The target was a bacterial 4Fe-4S ferredoxin, the delta subunit of 2-oxoglutarate ferredoxin oxidoreductase.

Target sequence: MKGTAAQATGRIEIDFERCKACELCVPACPKTCIEMGKGINRQGYAAAVFARPGDCTGCAICAEFCPDVCIRVWR

Starting nanobody (VHH), numbered sequentially along the chain: QWQLVESGGGLVQAGGSLRLSCTASGFTSSIYAMGWYRQTAGNEREWVAFIFDDGRIYYADSVKGRFTISRDNAKNTVYLQMNSLKPEDTAVYYCAAYDLYERRLSWGQGTPVTVSS

Co-folded model of the target and the binder:
Amino acid sequence: MKGTAAQATGRIEIDFERCKACELCVPACPKTCIEMGKGINRQGYAAAVFARPGDCTGCAICAEFCPDVCIRVWR
Amino acid sequence: QWQLVESGGGLVQAGGSLRLSCTASGFTSSIYAMGWYRQTAGNEREWVAFIFDDGRIYYADSVKGRFTISRDNAKNTVYLQMNSLKPEDTAVYYCAAYDLYERRLSWGQGTPVTVSS
């Protein structure tokens, strides 16, 4: 039985209503997991979405770049 | 103690140019990304430009084609060349850097830029 390197599949949760669409989380993600969405929140912003969850490693860089503290990260 | 030090701000006429610089000191490792935010009175802070350690560069739509970011990794210094300046570019410009060891985005104190018409 070959050993499988344990790489936890990370995930994030973006608070749809707190996001103000600054877009910086998109380039901040080294795995390009995040896109700006088409849904408009109550503040009138097109919030970011977790578009490619299978590629996330849980590095939390996106959360650090978010000025509105909209992103929670699990690893 | 590490810190970020901005310079190059000032007063300039519309159509003119300024070059901002920011040096990160006291960091113990390579910085993943360096860049700039700006804030006008009464408004939220907005990002302007970022350069990442792999050379990727991103600009906000409002500055594309006018501003150029560059980085000297040996000096942990980022530069923002601002050309064709408009009164709407008037703001306090903040340097920001993300250090992978500290896993934190850090900010400078800001350097004011005023563009008169």

All structures here were modelled, and every effect on binding is a prediction rather than a measurement.

The first design, Y32D/A33W/L100F, had impaired predicted binding relative to the starting nanobody, which remained the parent sequence (the best design so far). In the original binder, CDR1 residue Y32 hydrogen-bonded to the backbone of target A28 and lay against target I61. Binder A33 rested on target F65, and L100 in CDR3 grazed target I61. The variant could not be placed reliably. Trading a ring for a charge, or a methyl for a bulky indole, could each have hurt, but the mutations were not separated.

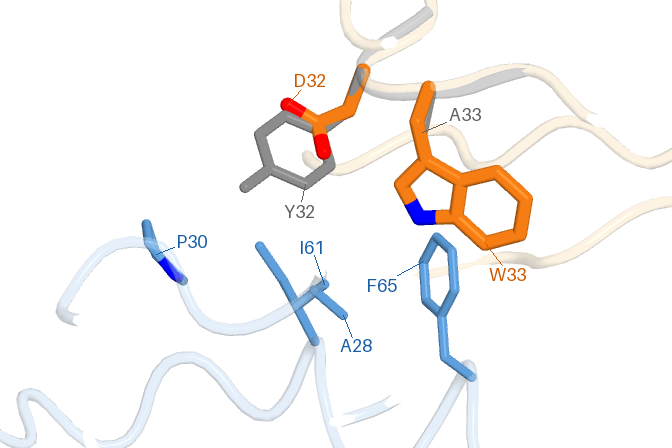
Y32D and A33W near target A28, P30, I61 and F65, with old side chains in gray, new ones in orange and target residues in blue. Dashes in these pictures mark polar contacts in a single prediction; a bond that most other predictions lack is treated as absent in the text.

Introducing L100N alone lowered predicted binding, and it was dropped. The leucine had only brushed target I61, yet with asparagine there was no dependable binding pose. A polar amide may be a poor neighbour for isoleucine, though so marginal a contact does not fully explain the loss.

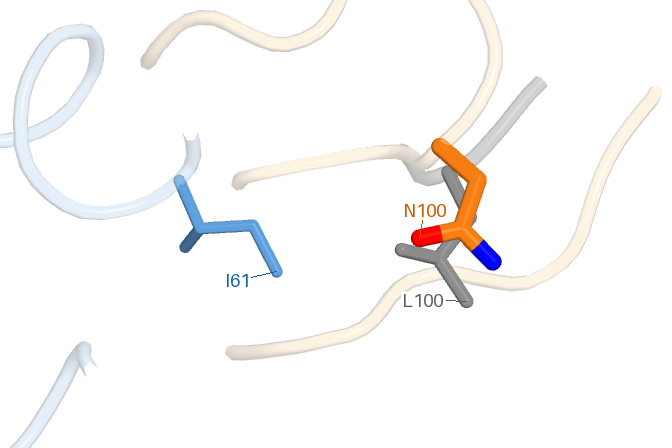
L100N beside target I61.

For Y58R, in CDR2, the computed change in binding was a large increase. The tyrosine had leaned only on target P27. Arginine kept that contact, extended along target E23 and L24, and formed both a salt bridge with E23 and a hydrogen bond to its backbone. Its long, positively tipped side chain apparently suited a spot where an acid borders hydrophobic residues, outweighing the loss of binder R56's hydrogen bond to the target P27 backbone. This design became the parent sequence.

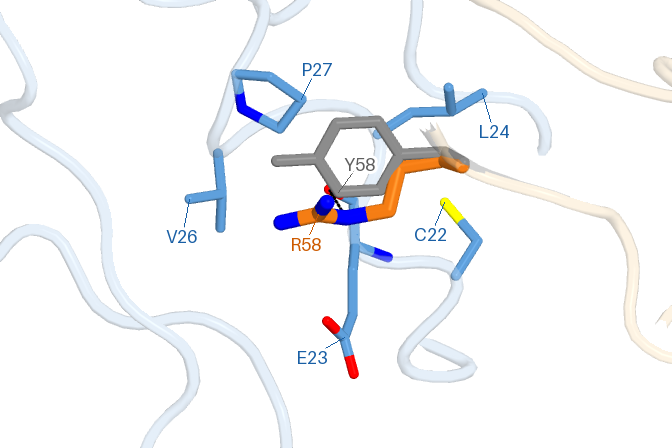
Y58R with target C22, E23, L24, V26 and P27.

By the model's reckoning, F52Y/Y98F/R104N was a much weaker binder than the parent sequence, and it was discarded. In the parent, CDR2 residue F52 covered target L24, P27, A28 and F65. In CDR3, Y98 lay across target I61, E64 and F65, while R104 hardly reached target E64. No trustworthy pose emerged for the variant. An extra hydroxyl in the nonpolar surroundings of binder position 52 was one possible cause, but F52Y was not tested alone.

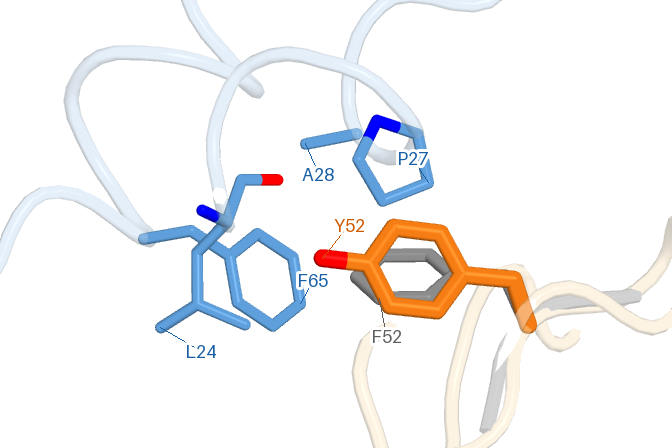
F52Y among target L24, P27, A28 and F65.

Binding-wise, the R58K variant was predicted to be impaired. Lysine preserved the salt bridge to target E23 and still touched E23 and P27, but it lost the backbone hydrogen bond and the contact with target L24. Positive charge therefore seemed to be only part of the story, with arginine's broader guanidinium group probably letting it engage the side chain and backbone together. Arginine stayed.

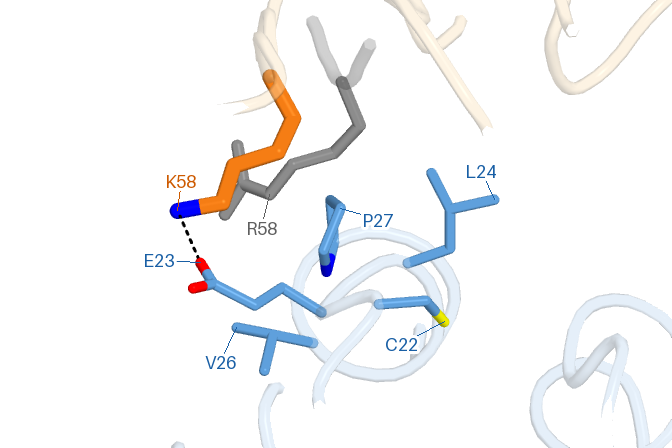
R58K beside target E23, L24 and P27.

Introducing R58P also reduced modelled binding and was not kept. Proline touched only target P27, giving up every interaction with target E23 and L24. Elsewhere, binder Y37, W47 and R56 gained hydrogen bonds to the backbones of target F65, C22 and P27, respectively. Binder Y32 lost its bond to target P27, and W47 lost contact with target P67. The new bonds evidently did not make up for the arginine.

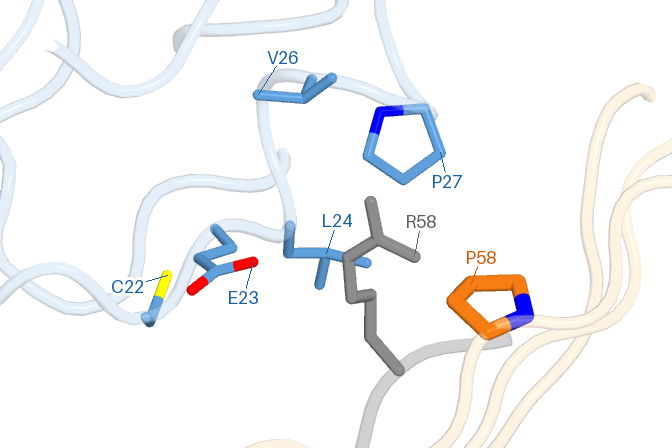
R58P with target E23, L24 and P27.

The predicted effect of F50Y/R58S/Y98F was a large decrease in binding, so the parent sequence stood. Binder F50, in CDR2, had sat against target L24 and F65, and Y98 against target I61, E64 and F65. The variant had no reliable pose to inspect. Serine could not have supplied arginine's salt bridge to target E23, and a hydroxyl on the ring at position 50 may have added to the cost.

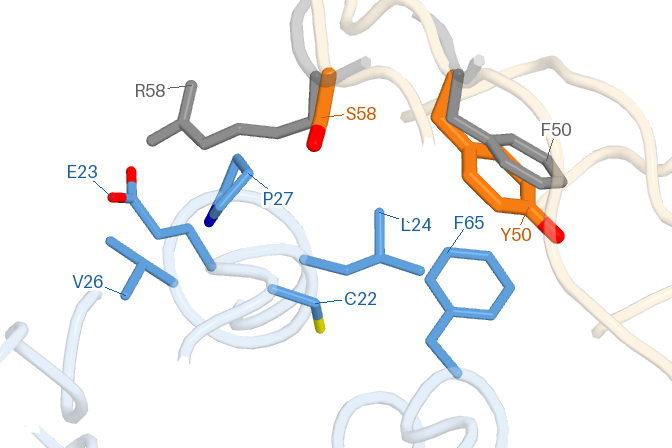
R58S and F50Y near target E23, L24, P27 and F65.

The model judged Y98W a far weaker binder than the parent sequence, and it was rejected. Tyrosine had fitted against target I61, E64 and F65, whereas the tryptophan variant could not be docked with confidence. Both residues are aromatic, so the likeliest reading was that this site had room for a single ring but not for an indole.

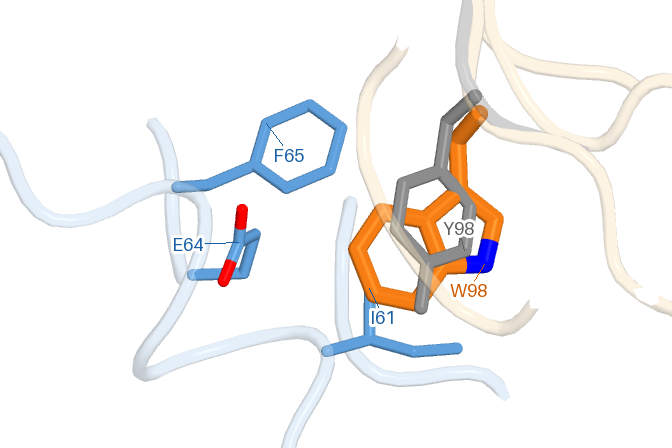
Y98W facing target I61, E64 and F65.

Predicted binding was improved in the L105F variant. This CDR3 position contacted target E64 and F65 both before and after the mutation, so the larger, flat ring may simply have fitted the same surface better. Binder R103 also gained contact with target C59 and no longer sat close to the like charge of target R75, either of which may have contributed. L105F joined Y58R in the parent sequence.

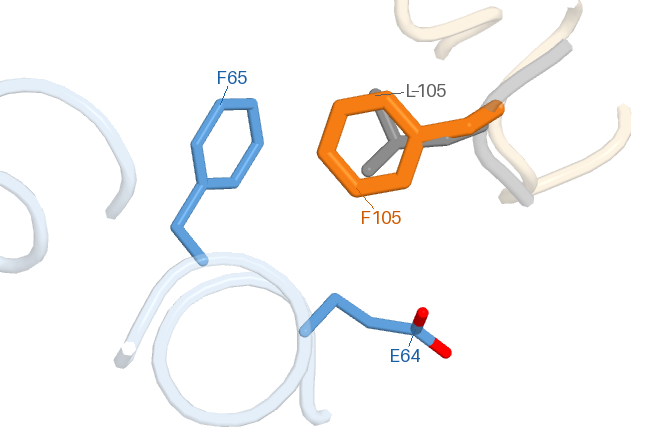
L105F next to target E64 and F65.

Introducing F105M weakened computed binding, so phenylalanine was retained. Methionine still reached target F65 but no longer E64, and binder R103 was again near target R75. With both leucine and methionine falling short, the position appeared to favor a rigid aromatic ring over a merely hydrophobic side chain.

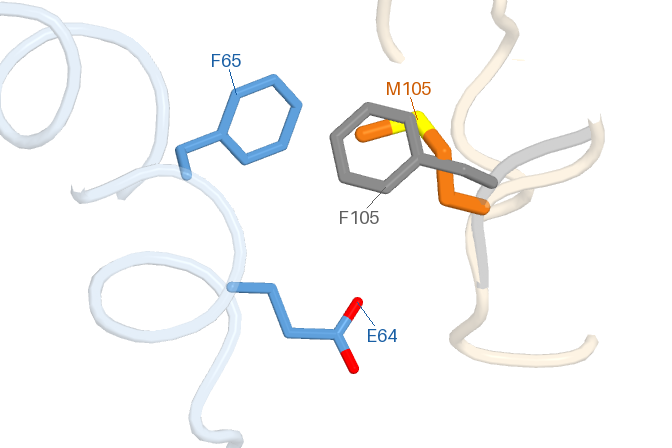
F105M next to target E64 and F65.

For A33T, the modelled change in binding was a steep decrease, and alanine stayed. Threonine touched target F65 just as alanine had, but the neighbouring binder residue Y32 lost its hydrogen bonds to the backbones of target P27 and A28, along with its packing against A28. The branched side chain probably needed more room than was available and disturbed CDR1. A mutation can keep its own contact while costing a neighbour several.

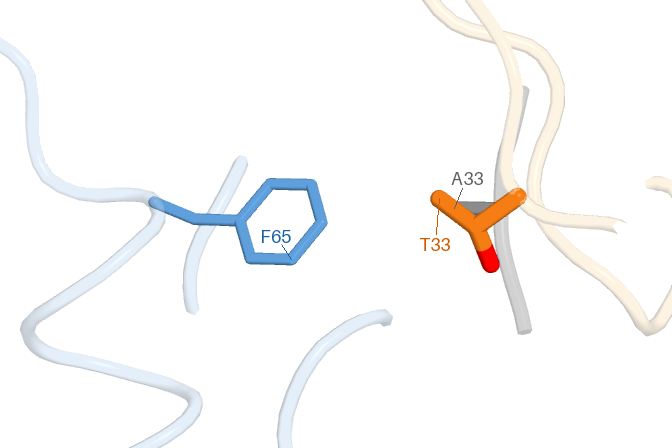
A33T beside target F65.

According to the model, A33S/F50H/F52L bound much more weakly than the parent sequence, and it was set aside. All three original side chains had met target F65, with F50 and F52 also covering target L24, and F52 reaching target P27 and A28. The variant adopted a different pose, in which S33 touched target L24 while H50 and L52 touched only target F65. Making this cluster more polar and less aromatic probably undid its fit, although no single mutation could be blamed.

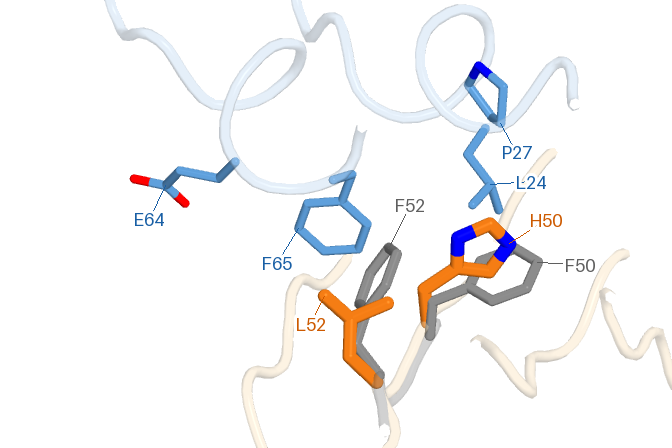
F52L and F50H with target L24, P27, E64 and F65.

In terms of predicted binding, the Y98F variant was essentially unchanged, and the parent sequence was left as it was. Phenylalanine made the same contacts with target I61, E64 and F65, although binder R103 came close to the like charge of target R75. The tyrosine hydroxyl thus looked dispensable. That pointed to the accompanying mutations in the earlier triples containing Y98F, though those were built before L105F.

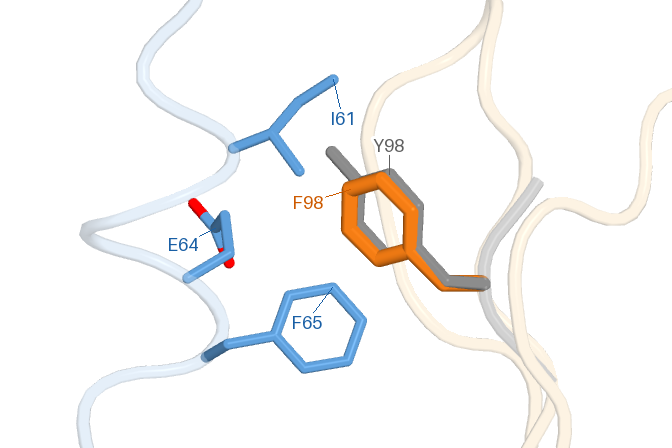
Y98F facing target I61, E64 and F65.

Introducing Y32V/F50P/R58K sharply lowered predicted binding, and none of it was carried forward. The design had no credible pose. It removed the tyrosine that bonded to the backbones of target P27 and A28, the ring that covered target L24 and F65, and the arginine that engaged target E23. R58K had already been unfavorable alone, and proline at binder position 50 may also have distorted its beta strand.

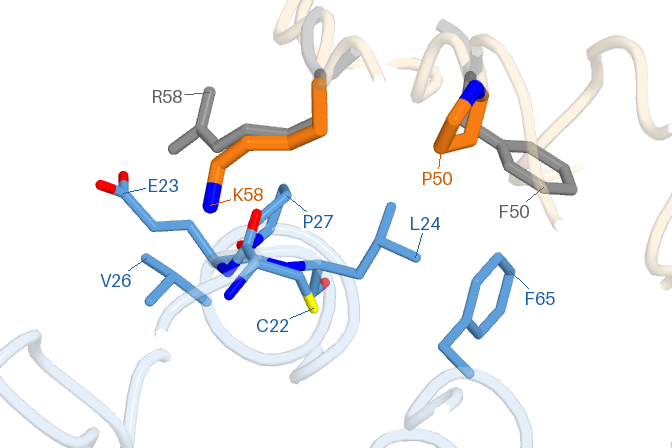
R58K and F50P near target E23, L24, P27 and F65.

The computed result for A33G was a large drop in binding, so alanine was kept again. Without the methyl group, this position had no lasting contact with the target, including F65. Binder Y32 also lost contact with target P30, as did binder R103 with target C59. Taken with A33T, this suggested a narrow size window: threonine was probably too bulky, while glycine left a gap or loosened the backbone.

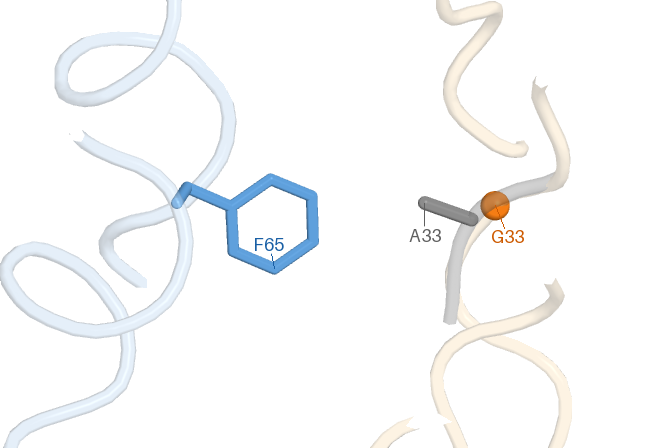
A33G beside target F65.

As modelled, Y32V alone was a weaker binder than the parent sequence and was not adopted. Tyrosine had hydrogen-bonded to the backbones of target P27 and A28 and rested against target A28 and P30. Valine made no persistent contact, presumably because it was too short to reach and had no hydroxyl to offer.

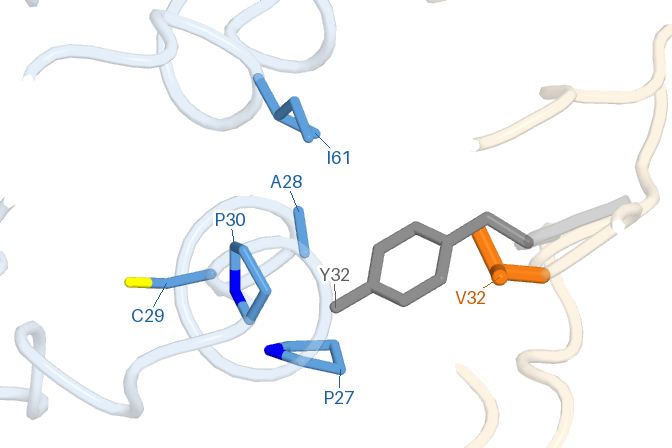
Y32V near target P27, A28, C29, P30 and I61.

Binding-wise, Y98F/L100Y/E102R was predicted to be improved, and these CDR3 mutations entered the parent sequence. Binder F98 kept the contacts with target I61, E64 and F65. Where L100 had only skimmed target I61, Y100 settled against both P30 and I61, while binder Y32 gave up its contact with target P30 and its hydrogen bond to target P27. Position 102 made no consistent contact as either glutamate or arginine. Since Y98F alone had been neutral, the added packing of Y100 was a plausible explanation, but it was not separated from the charge reversal at 102.

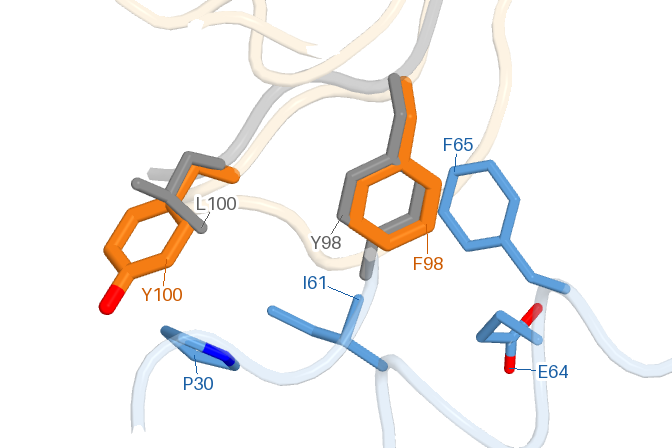
Y98F and L100Y with target P30, I61, E64 and F65.

That design was the best overall, differing from the start by Y58R/Y98F/L100Y/E102R/L105F. It was predicted to bind far better than the starting nanobody, and its interface was modelled with confidence.

Final sequence: QWQLVESGGGLVQAGGSLRLSCTASGFTSSIYAMGWYRQTAGNEREWVAFIFDDGRIRYADSVKGRFTISRDNAKNTVYLQMNSLKPEDTAVYYCAAFDYYRRRFSWGQGTPVTVSS

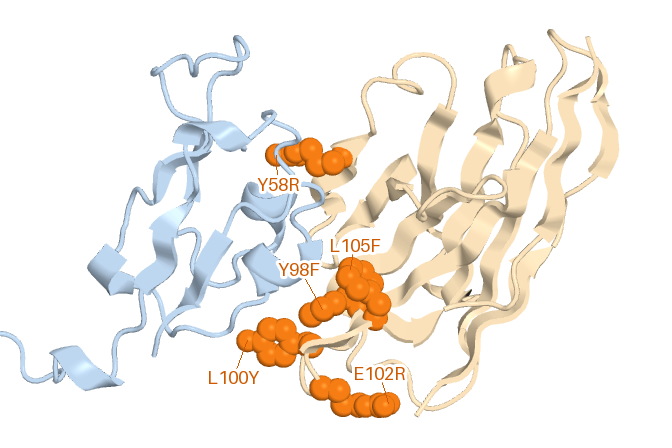
The final complex, with the target in pale blue, the binder in pale orange and side chains that differ from the start as orange spheres.

Overall, the predictions favored a binder that surrounded the target's hydrophobic patch with aromatic rings: F50 and F52 over target L24 and F65, phenylalanine or tyrosine at 98 against target I61, E64 and F65, and phenylalanine at 105 against target E64 and F65. Among those rings, position 33 did best as alanine. Arginine at 58 gave the largest predicted gain, pairing with both the charge and the backbone of target E23, and tyrosine at 32 supplied a hydrogen bond to the backbone of target A28. Tyrosine at 100, reaching target P30 and I61, was favored as part of a combination. Binder W47, R56 and R103 also contacted the target in the final model but were never varied.

The predictions argued against tryptophan at 98, glycine or threonine at 33, valine at 32, asparagine at 100, aliphatic side chains at 105, and replacing R58, even with lysine. Every design that altered F50 or F52 also fared much worse, so keeping both phenylalanines was the safer choice, although neither was mutated alone.